Substitutions in a minibinder against a putative NUDIX hydrolase

The target is a putative NUDIX hydrolase.

Target sequence: MMVSLQASPAELPKTKLKVRKQSGCIPYRDKDGIRQVLLVKKLKKSAWWGFTKGGQEKHLDARENAAKECFEEAGVTGTCTKKIGTFEYEKDGMKQVVVMYAMEYLSQFDSWQEKHMRKRKWFTLPEARDKLSREHHKFLDAIKELPRKDSTPAFKIPKPKNLNAA

Starting binder sequence: MKIKVEVEYKNKDGEVAKVFAIQHKKPGYFIKTEDMVIVIALSNLEKIFELLKEKYKDDPELAKALSKLEKKLRKAIKKEEKKK

In silico complex, binder last:
């Protein structure tokens, strides 16, 4: 039995931590009918896969900041669109509040600002779930539910024909 | 000092909307509508606009606006280069 029987919140120290705002995004794509997301990992030995994100710059809105961080950290660009949630954590005595967006993947580059400090990799949703802590699974669930651009209209324009090269 | 160009278009709800290209020190430009933003580098500007127009081919008003925006942006860049 612990001695730390909790008093009401009014009696506990109400150290409201100073808040640091961040924003980030998760690029996603549908490749061969399979949805994938891009994660990043620092090159340090015990680093974990996670999201591109960073501190909110004053002259950018949260979505612009998220897109900038993804470009810098992963060398990926795409249309950053829907807010898919937030998460919080503590670091250095401050409460970090991170707003997350979905990014519809458009392109990636072979050279980018933070290549020397980070890996990037595409994962299927089940693979990403294995790499992320359980509290972050909600973001994968949100991405899973986003519409598929390629989920076939009622008709499909025929491709030029096939080959003849064979 | 900094390049900003815009094009009006009619969105899917029939309302007047804008798409912008706004210069940023790093990494180059933001292309924005009310619903999305994308960052592009100057060195890849033509390729990214091509990809965007293909992405939005099913929204002809936006695709047309993106073509006009690209032209305006290129003219503005060229004009700024002559000043320096």
């Amino acid at each position: 039995m612990m001695v730390s029987l909790q008093a009401s919140p009014a009696e506990l120290p109400k150290t409201k931590l100073k808040v640091r705002k961040q924003s980030g995004c998760i690029p996603y794509r549908d490749k061969d009918g399979i949805r994938q997301v891009l994660l990043v990992k620092k090159l340090k030995k015990s680093a974990w896969w996670g999201f591109t994100k960073g501190g909110q710059e004053k002259h950018l809105d949260a979505r612009e900041n998220a897109a900038k961080e993804c470009f810098e950290e992963a060398g990926v660009t795409g249309t950053c669109t829907k807010k898919i949630g937030t998460f919080e954590y503590e670091k250095d005595g401050m409460k970090q509040v991170v707003v997350m967006y979905a990014m519809e993947y458009l392109s990636q580059f072979d050279s980018w600002q933070e290549k020397h400090m980070r890996k990037r990799k595409w994962f299927t949703l089940p693979e990403a779930r294995d790499k992320l802590s359980r509290e972050h699974h909600k973001f994968l669930d949100a991405i899973k539910e986003l519409p598929r651009k390629d989920s076939t209209p009622a008709f499909k324009i025929p491709k030029p024909k096939n080959l003849n090269a064979a | 000092m900094k390049i900003k160009v815009e094009v009006e278009y009619k969105n899917k709800d029939g309302e007047v909307a804008k798409v912008f290209a706004i210069q940023h020190k790093k990494p180059g430009y933001f292309i924005k509508t009310e619903d999305m933003v994308i960052v592009i580098a100057l060195s890849n500007l033509e390729k990214i606009f091509e990809l965007l127009k293909e992405k939005y081919k099913d929204d002809p008003e936006l695709a047309k606006a993106l073509s006009k925006l690209e032209k305006k942006l290129r003219k503005a860049i060229k004009k700024e280069e002559k000043k320096k």

None of these binders has been made or tested, and all structures and effects on binding are predictions.

Trial 1 applies K26->P + L52->F to the starting binder. K26 lies in a loop and has no lasting contact with the target, while L52, in helix 1, rests against target L106. The variant comes out far behind in the prediction, so the starting design remains the incumbent. It cannot be placed reliably on the target, which leaves no new contacts to read. Proline may restrict the loop, or phenylalanine may be too bulky beside L106, but the two effects cannot be separated.

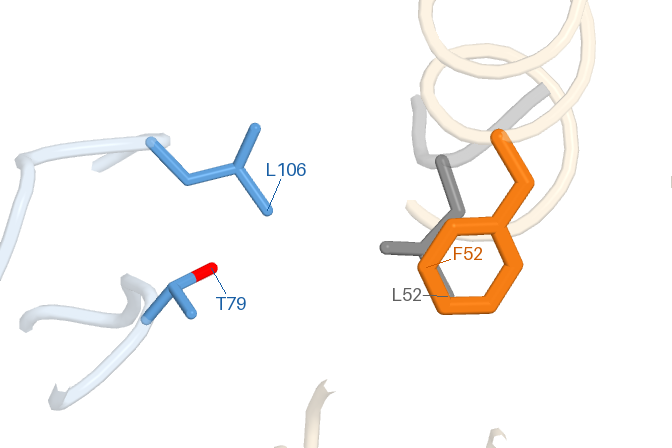
Binder L52->F near target T79 and L106, with the old side chain in gray, the new one in orange and target residues in blue. Only one of the repeated predictions is pictured each time, with dashes for its possible hydrogen bonds; a bond that most other predictions lack is treated as absent in the text.

Trial 2 makes the substitution K32->Y in binder strand 3, where the lysine forms salt bridges with target D61 and E64 and also lies against E64. The change is predicted to diminish binding greatly and is dropped. Y32 finds no steady partner. Elsewhere, binder I48 gains contact with target L106, but binder I38 and K55 lose their packing against target T77 and T79, respectively. The likely cause is the loss of a positive charge facing an acidic patch, which a neutral ring cannot replace.

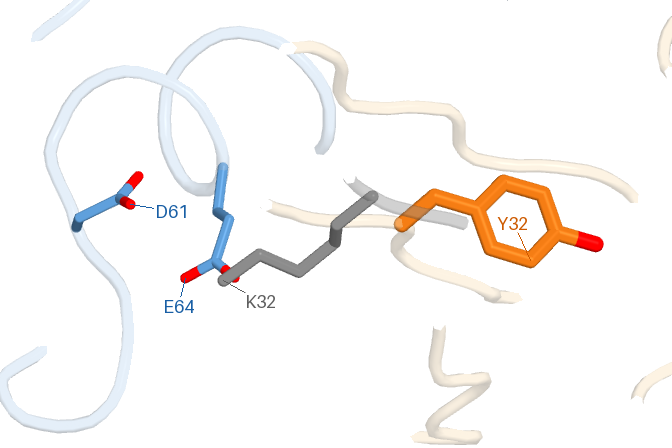
Binder K32->Y with target D61 and E64.

Trial 3 combines I48->V + L52->M in binder helix 1. I48 only grazes target T77, L106 and S107, whereas L52 sits against L106. This variant is expected to be a weaker binder than the incumbent and is not kept. V48 brushes target T77, L106 and F109, and M52 has only a light hold on L106. Binder Y56 gains a hydrogen bond to target T79, but the packing of binder I38 on target T77 and of binder K55 on target T79 disappears. A shorter valine and a more flexible methionine may together loosen the fit of the helix.

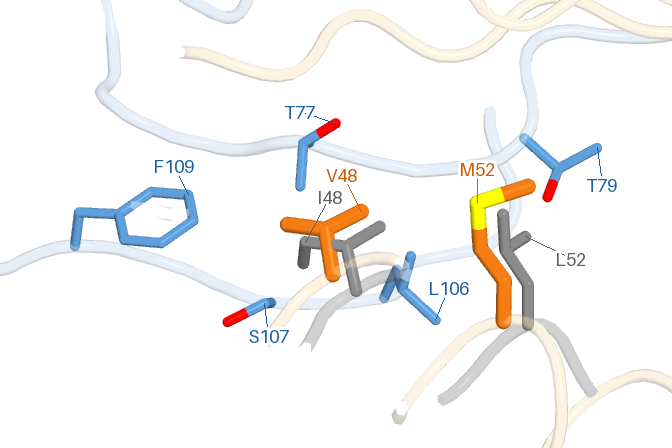
Binder I48->V + L52->M with target T77, T79, L106, S107 and F109.

Trial 4 introduces Y56->T in the same helix, replacing a tyrosine that makes only glancing contact with target T79. The prediction puts the variant far behind, and the incumbent stands. No dependable bound arrangement emerges. So slight a contact does not explain so large a loss. The ring may support the binder's own fold, or threonine, which branches close to the backbone, may suit the helix poorly.

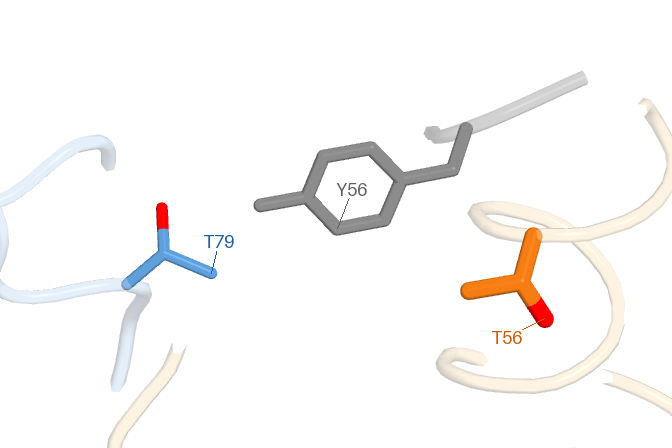
Binder Y56->T beside target T79.

Trial 5 tests D35->Y in the binder loop before strand 4, where D35 is linked to target R63 by a backbone hydrogen bond. A much weaker binder is expected, so the aspartate stays. The variant's position on the target is too uncertain for contacts to be assigned. Aspartate often stabilizes tight turns, and its charge complements a nearby arginine, so a large neutral ring may cost either the loop's shape or that attraction.

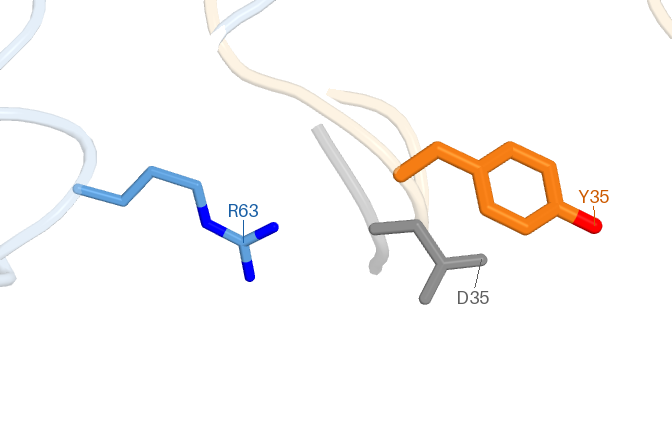
Binder D35->Y near target R63, with the variant overlaid on the earlier design's pose.

Trial 6 places G28->F in binder strand 3, at a glycine with no consistent target contact. The substitution is predicted to boost binding greatly, and the variant becomes the incumbent. F28 now lies against target F71, while binder P27 gives up its contact with that residue. An aromatic ring probably covers the nonpolar face of F71 more fully than the neighboring proline can.

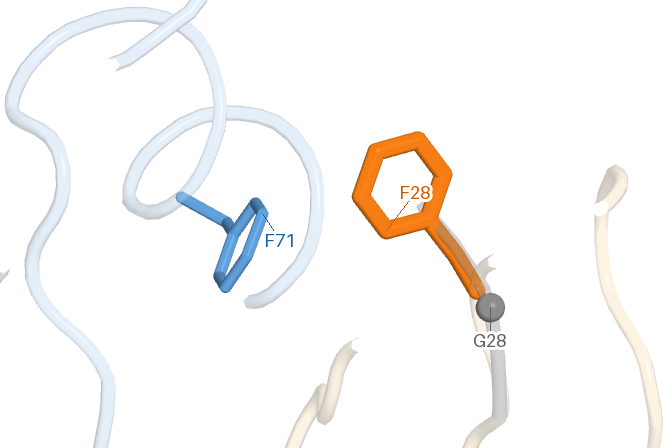
Binder G28->F beside target F71.

Trial 7 adds V39->Y to the design carrying F28. In binder strand 4, V39 contacts target A67 and F71 and has a backbone hydrogen bond to T77. The variant comes out ahead in the prediction and takes over as incumbent. Y39 retains A67 and F71 and also reaches target K68, though the bond to T77 is no longer seen. Binder H24 gains a hydrogen bond to target E57, binder I38 trades target T77 for T79, and binder I48 settles against T77, while binder F30 loses contact with K68. The longer aromatic side chain plausibly helps by covering more of the target helix, although the surrounding adjustments may contribute.

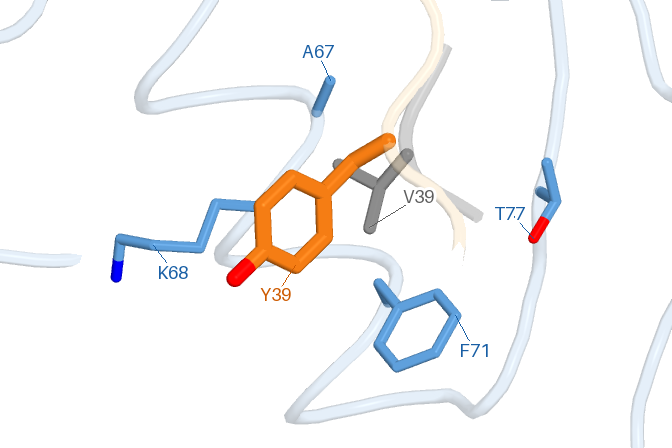
Binder V39->Y with target A67, K68, F71 and T77.

Trial 8 tries M36->H in binder strand 4, where methionine leans on target T79. Binding is predicted to diminish, and the substitution is discarded. H36 keeps T79 and adds target T81, and the backbone hydrogen bond between binder Y39 and target T77 returns. These added contacts do not account for the setback. One possibility is that partly burying a polar side chain here costs more than the extra contact repays.

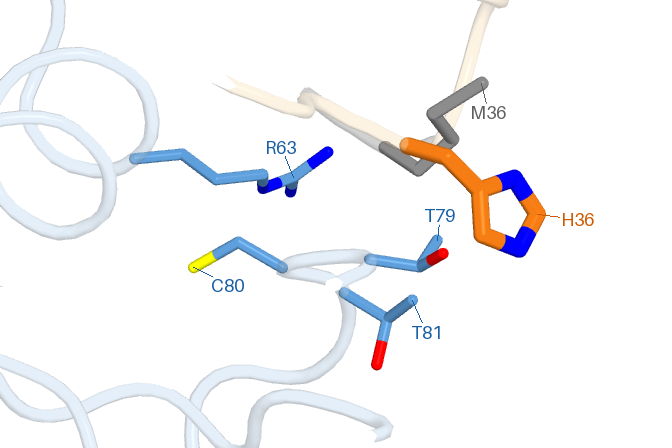
Binder M36->H with target R63, T79, C80 and T81.

Trial 9 pairs I38->L + Y39->D in the same strand. Binder I38 lies over target G78 and T79, and binder Y39 covers target A67, K68 and F71. In the prediction the pair falls far behind the incumbent, and neither change is kept. The model finds no trustworthy placement for the variant. Aspartate is the likelier culprit, since it removes the ring and brings a charge to a largely nonpolar patch, but leucine is not tested alone and may share the blame.

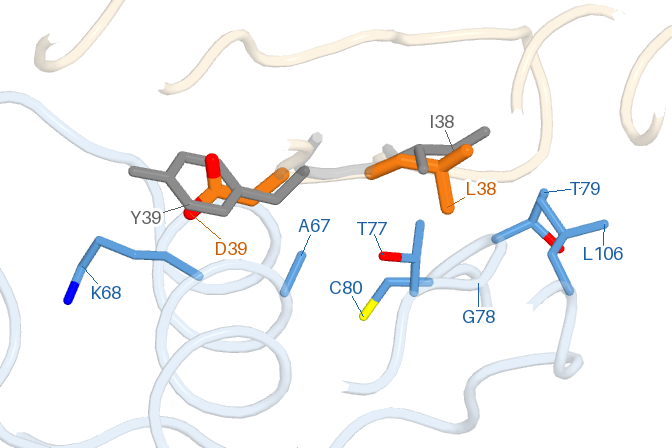
Binder I38->L + Y39->D overlaid on the earlier design's pose, with target A67, K68, T77, G78, T79, C80 and L106.

Trial 10 makes F28->Y, adding a hydroxyl to the binder ring that rests on target F71. Predicted binding is essentially unchanged, and the incumbent keeps F28. Y28 meets F71 as well, and binder Y39 recovers its backbone hydrogen bond to target T77. The ring that both residues share appears to be what matters, with the hydroxyl simply tolerated.

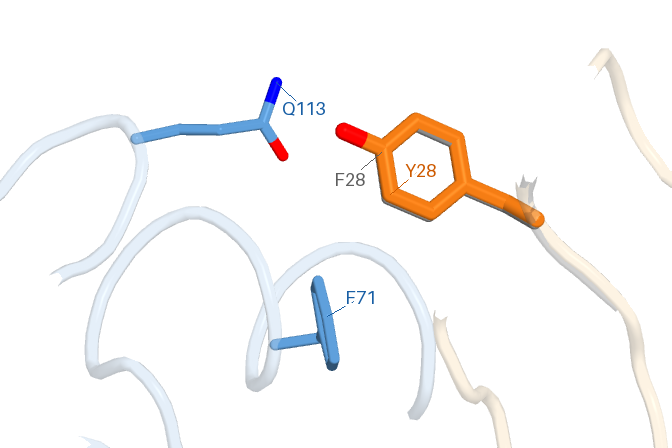
Binder F28->Y with target F71 and Q113.

Trial 11 turns to I40->T in binder strand 4, where isoleucine only skims target F71 and T77. The variant comes out about level in the prediction and is not carried forward. T40 touches the same residues just as lightly. Binder Y39 regains its backbone bond to target T77, while binder I38 slips off target G78. Position 40 seems peripheral to the interface, and threonine preserves the branched shape that suits a strand.

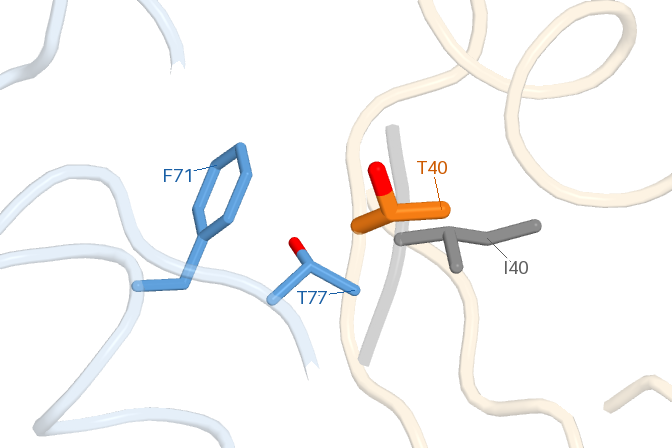
Binder I40->T with target F71 and T77.

Trial 12 joins V5->I + M36->Q. V5, in binder strand 1, has no regular contact with the target, and binder M36 rests on target T79. The result is expected to be a weaker binder, so the incumbent holds. I5 still has no target partner, while Q36 contacts target T79 and T81. The backbone bond from binder Y39 to target T77 reappears and binder I48 meets target F109, but binder E34 loses its backbone bond to target R63 and binder I38 leaves target G78. The resemblance to trial 8 suggests that polar residues suit position 36 poorly, though an effect of I5 on the fold cannot be excluded.

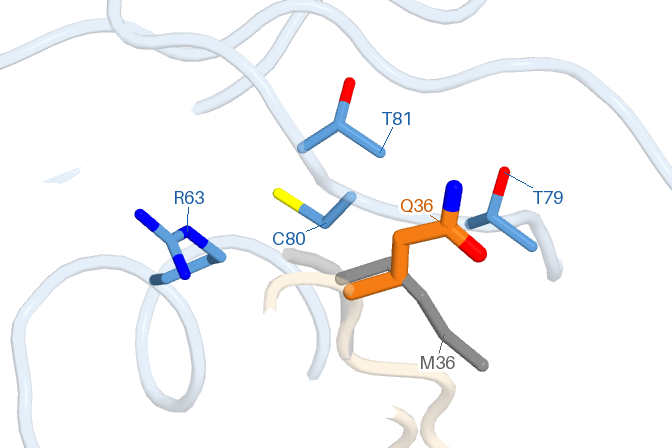
Binder M36->Q with target R63, T79, C80 and T81.

Trial 13 applies K32->L + E54->Q. Binder K32 forms the salt bridges to target D61 and E64, whereas E54, in binder helix 1, has no steady target partner. Together the substitutions are predicted to diminish binding, and both are dropped. L32 barely reaches E64, and Q54 remains out of contact. Binder Y39 again picks up its backbone bond to target T77 as binder I38 loses target G78. As in trial 2, the missing salt bridges are the most likely explanation, although here the lysine is not changed alone.

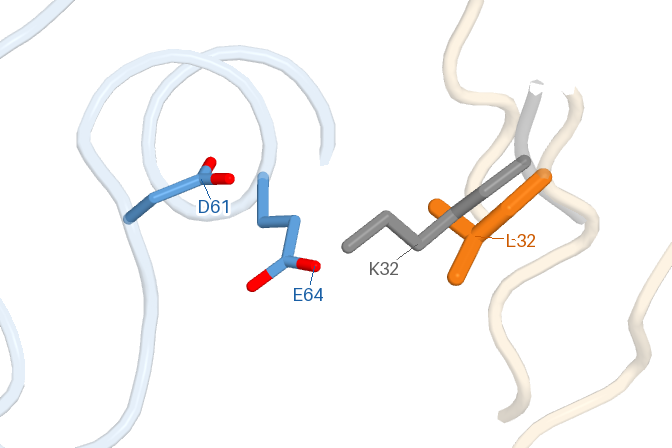
Binder K32->L with target D61 and E64.

Trial 14 brings M36->F + I38->V to binder strand 4, where M36 contacts target T79 and I38 contacts target G78 and T79. This variant is expected to be a stronger binder and becomes the incumbent. F36 and V38 keep the partners of the residues they replace, and binder N44 gains a hydrogen bond to target T77. A nonpolar ring at 36 and a compact, strand-favoring valine at 38 may seat the strand more snugly. That reading agrees with the poorer predictions for histidine and glutamine at 36, but neither substitution can be credited alone.

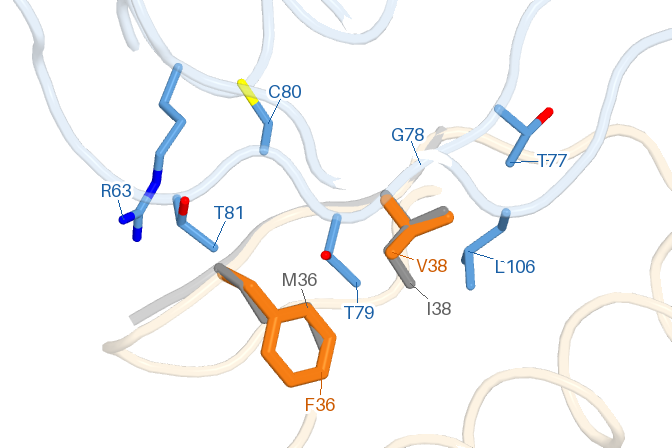
Binder M36->F + I38->V with target R63, T77, G78, T79, C80, T81 and L106.

Trial 15 tests F30->I in binder strand 3, where the ring lies against target L60 and E64. The prediction shows no appreciable change in binding, and F30 is retained. I30 keeps E64 but no longer reaches L60, which suggests that a smaller nonpolar side chain suffices and that this particular contact with L60 adds little.

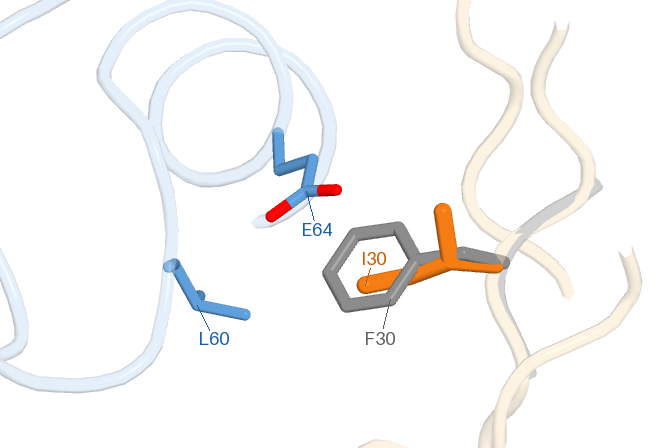
Binder F30->I with target L60 and E64.

The best design overall is the incumbent from trial 14, which carries G28->F + M36->F + I38->V + V39->Y. It comes out far ahead of the starting binder in the prediction, and its interface is modelled with confidence.

Final binder sequence: MKIKVEVEYKNKDGEVAKVFAIQHKKPFYFIKTEDFVVYIALSNLEKIFELLKEKYKDDPELAKALSKLEKKLRKAIKKEEKKK

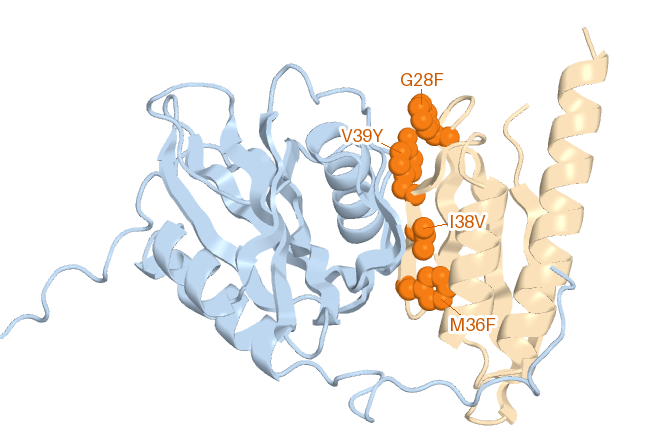
The whole final complex, with the target in pale blue, the binder in pale orange and the side chains that differ from the start as orange spheres.

Against this target, the predictions favor aromatic side chains over the helical patch of A67, K68 and F71. Binder position 28 does about equally well with phenylalanine or tyrosine, and position 39 does better with tyrosine than with valine. They also favor a positive charge at binder position 32, where lysine pairs with target D61 and E64. Along binder strand 4, the preferred combination is nonpolar F36 and V38 over target T79 and G78, flanking binder V37, whose backbone hydrogen bonds to that of target C80. Binder helix 1 completes the modelled interface, with aliphatic I48, L51 and L52 against target L106 and binder K55 paired with target E104.

Binder positions 30 and 40 appear more forgiving, accepting isoleucine and threonine, respectively. The predictions argue against removing the charge at 32, placing polar residues at 36, or making D35->Y or Y56->T, even though Y56 hardly meets the target. Aspartate at 39, proline at 26 and replacements for L52 also warrant caution, although each is seen only alongside another substitution.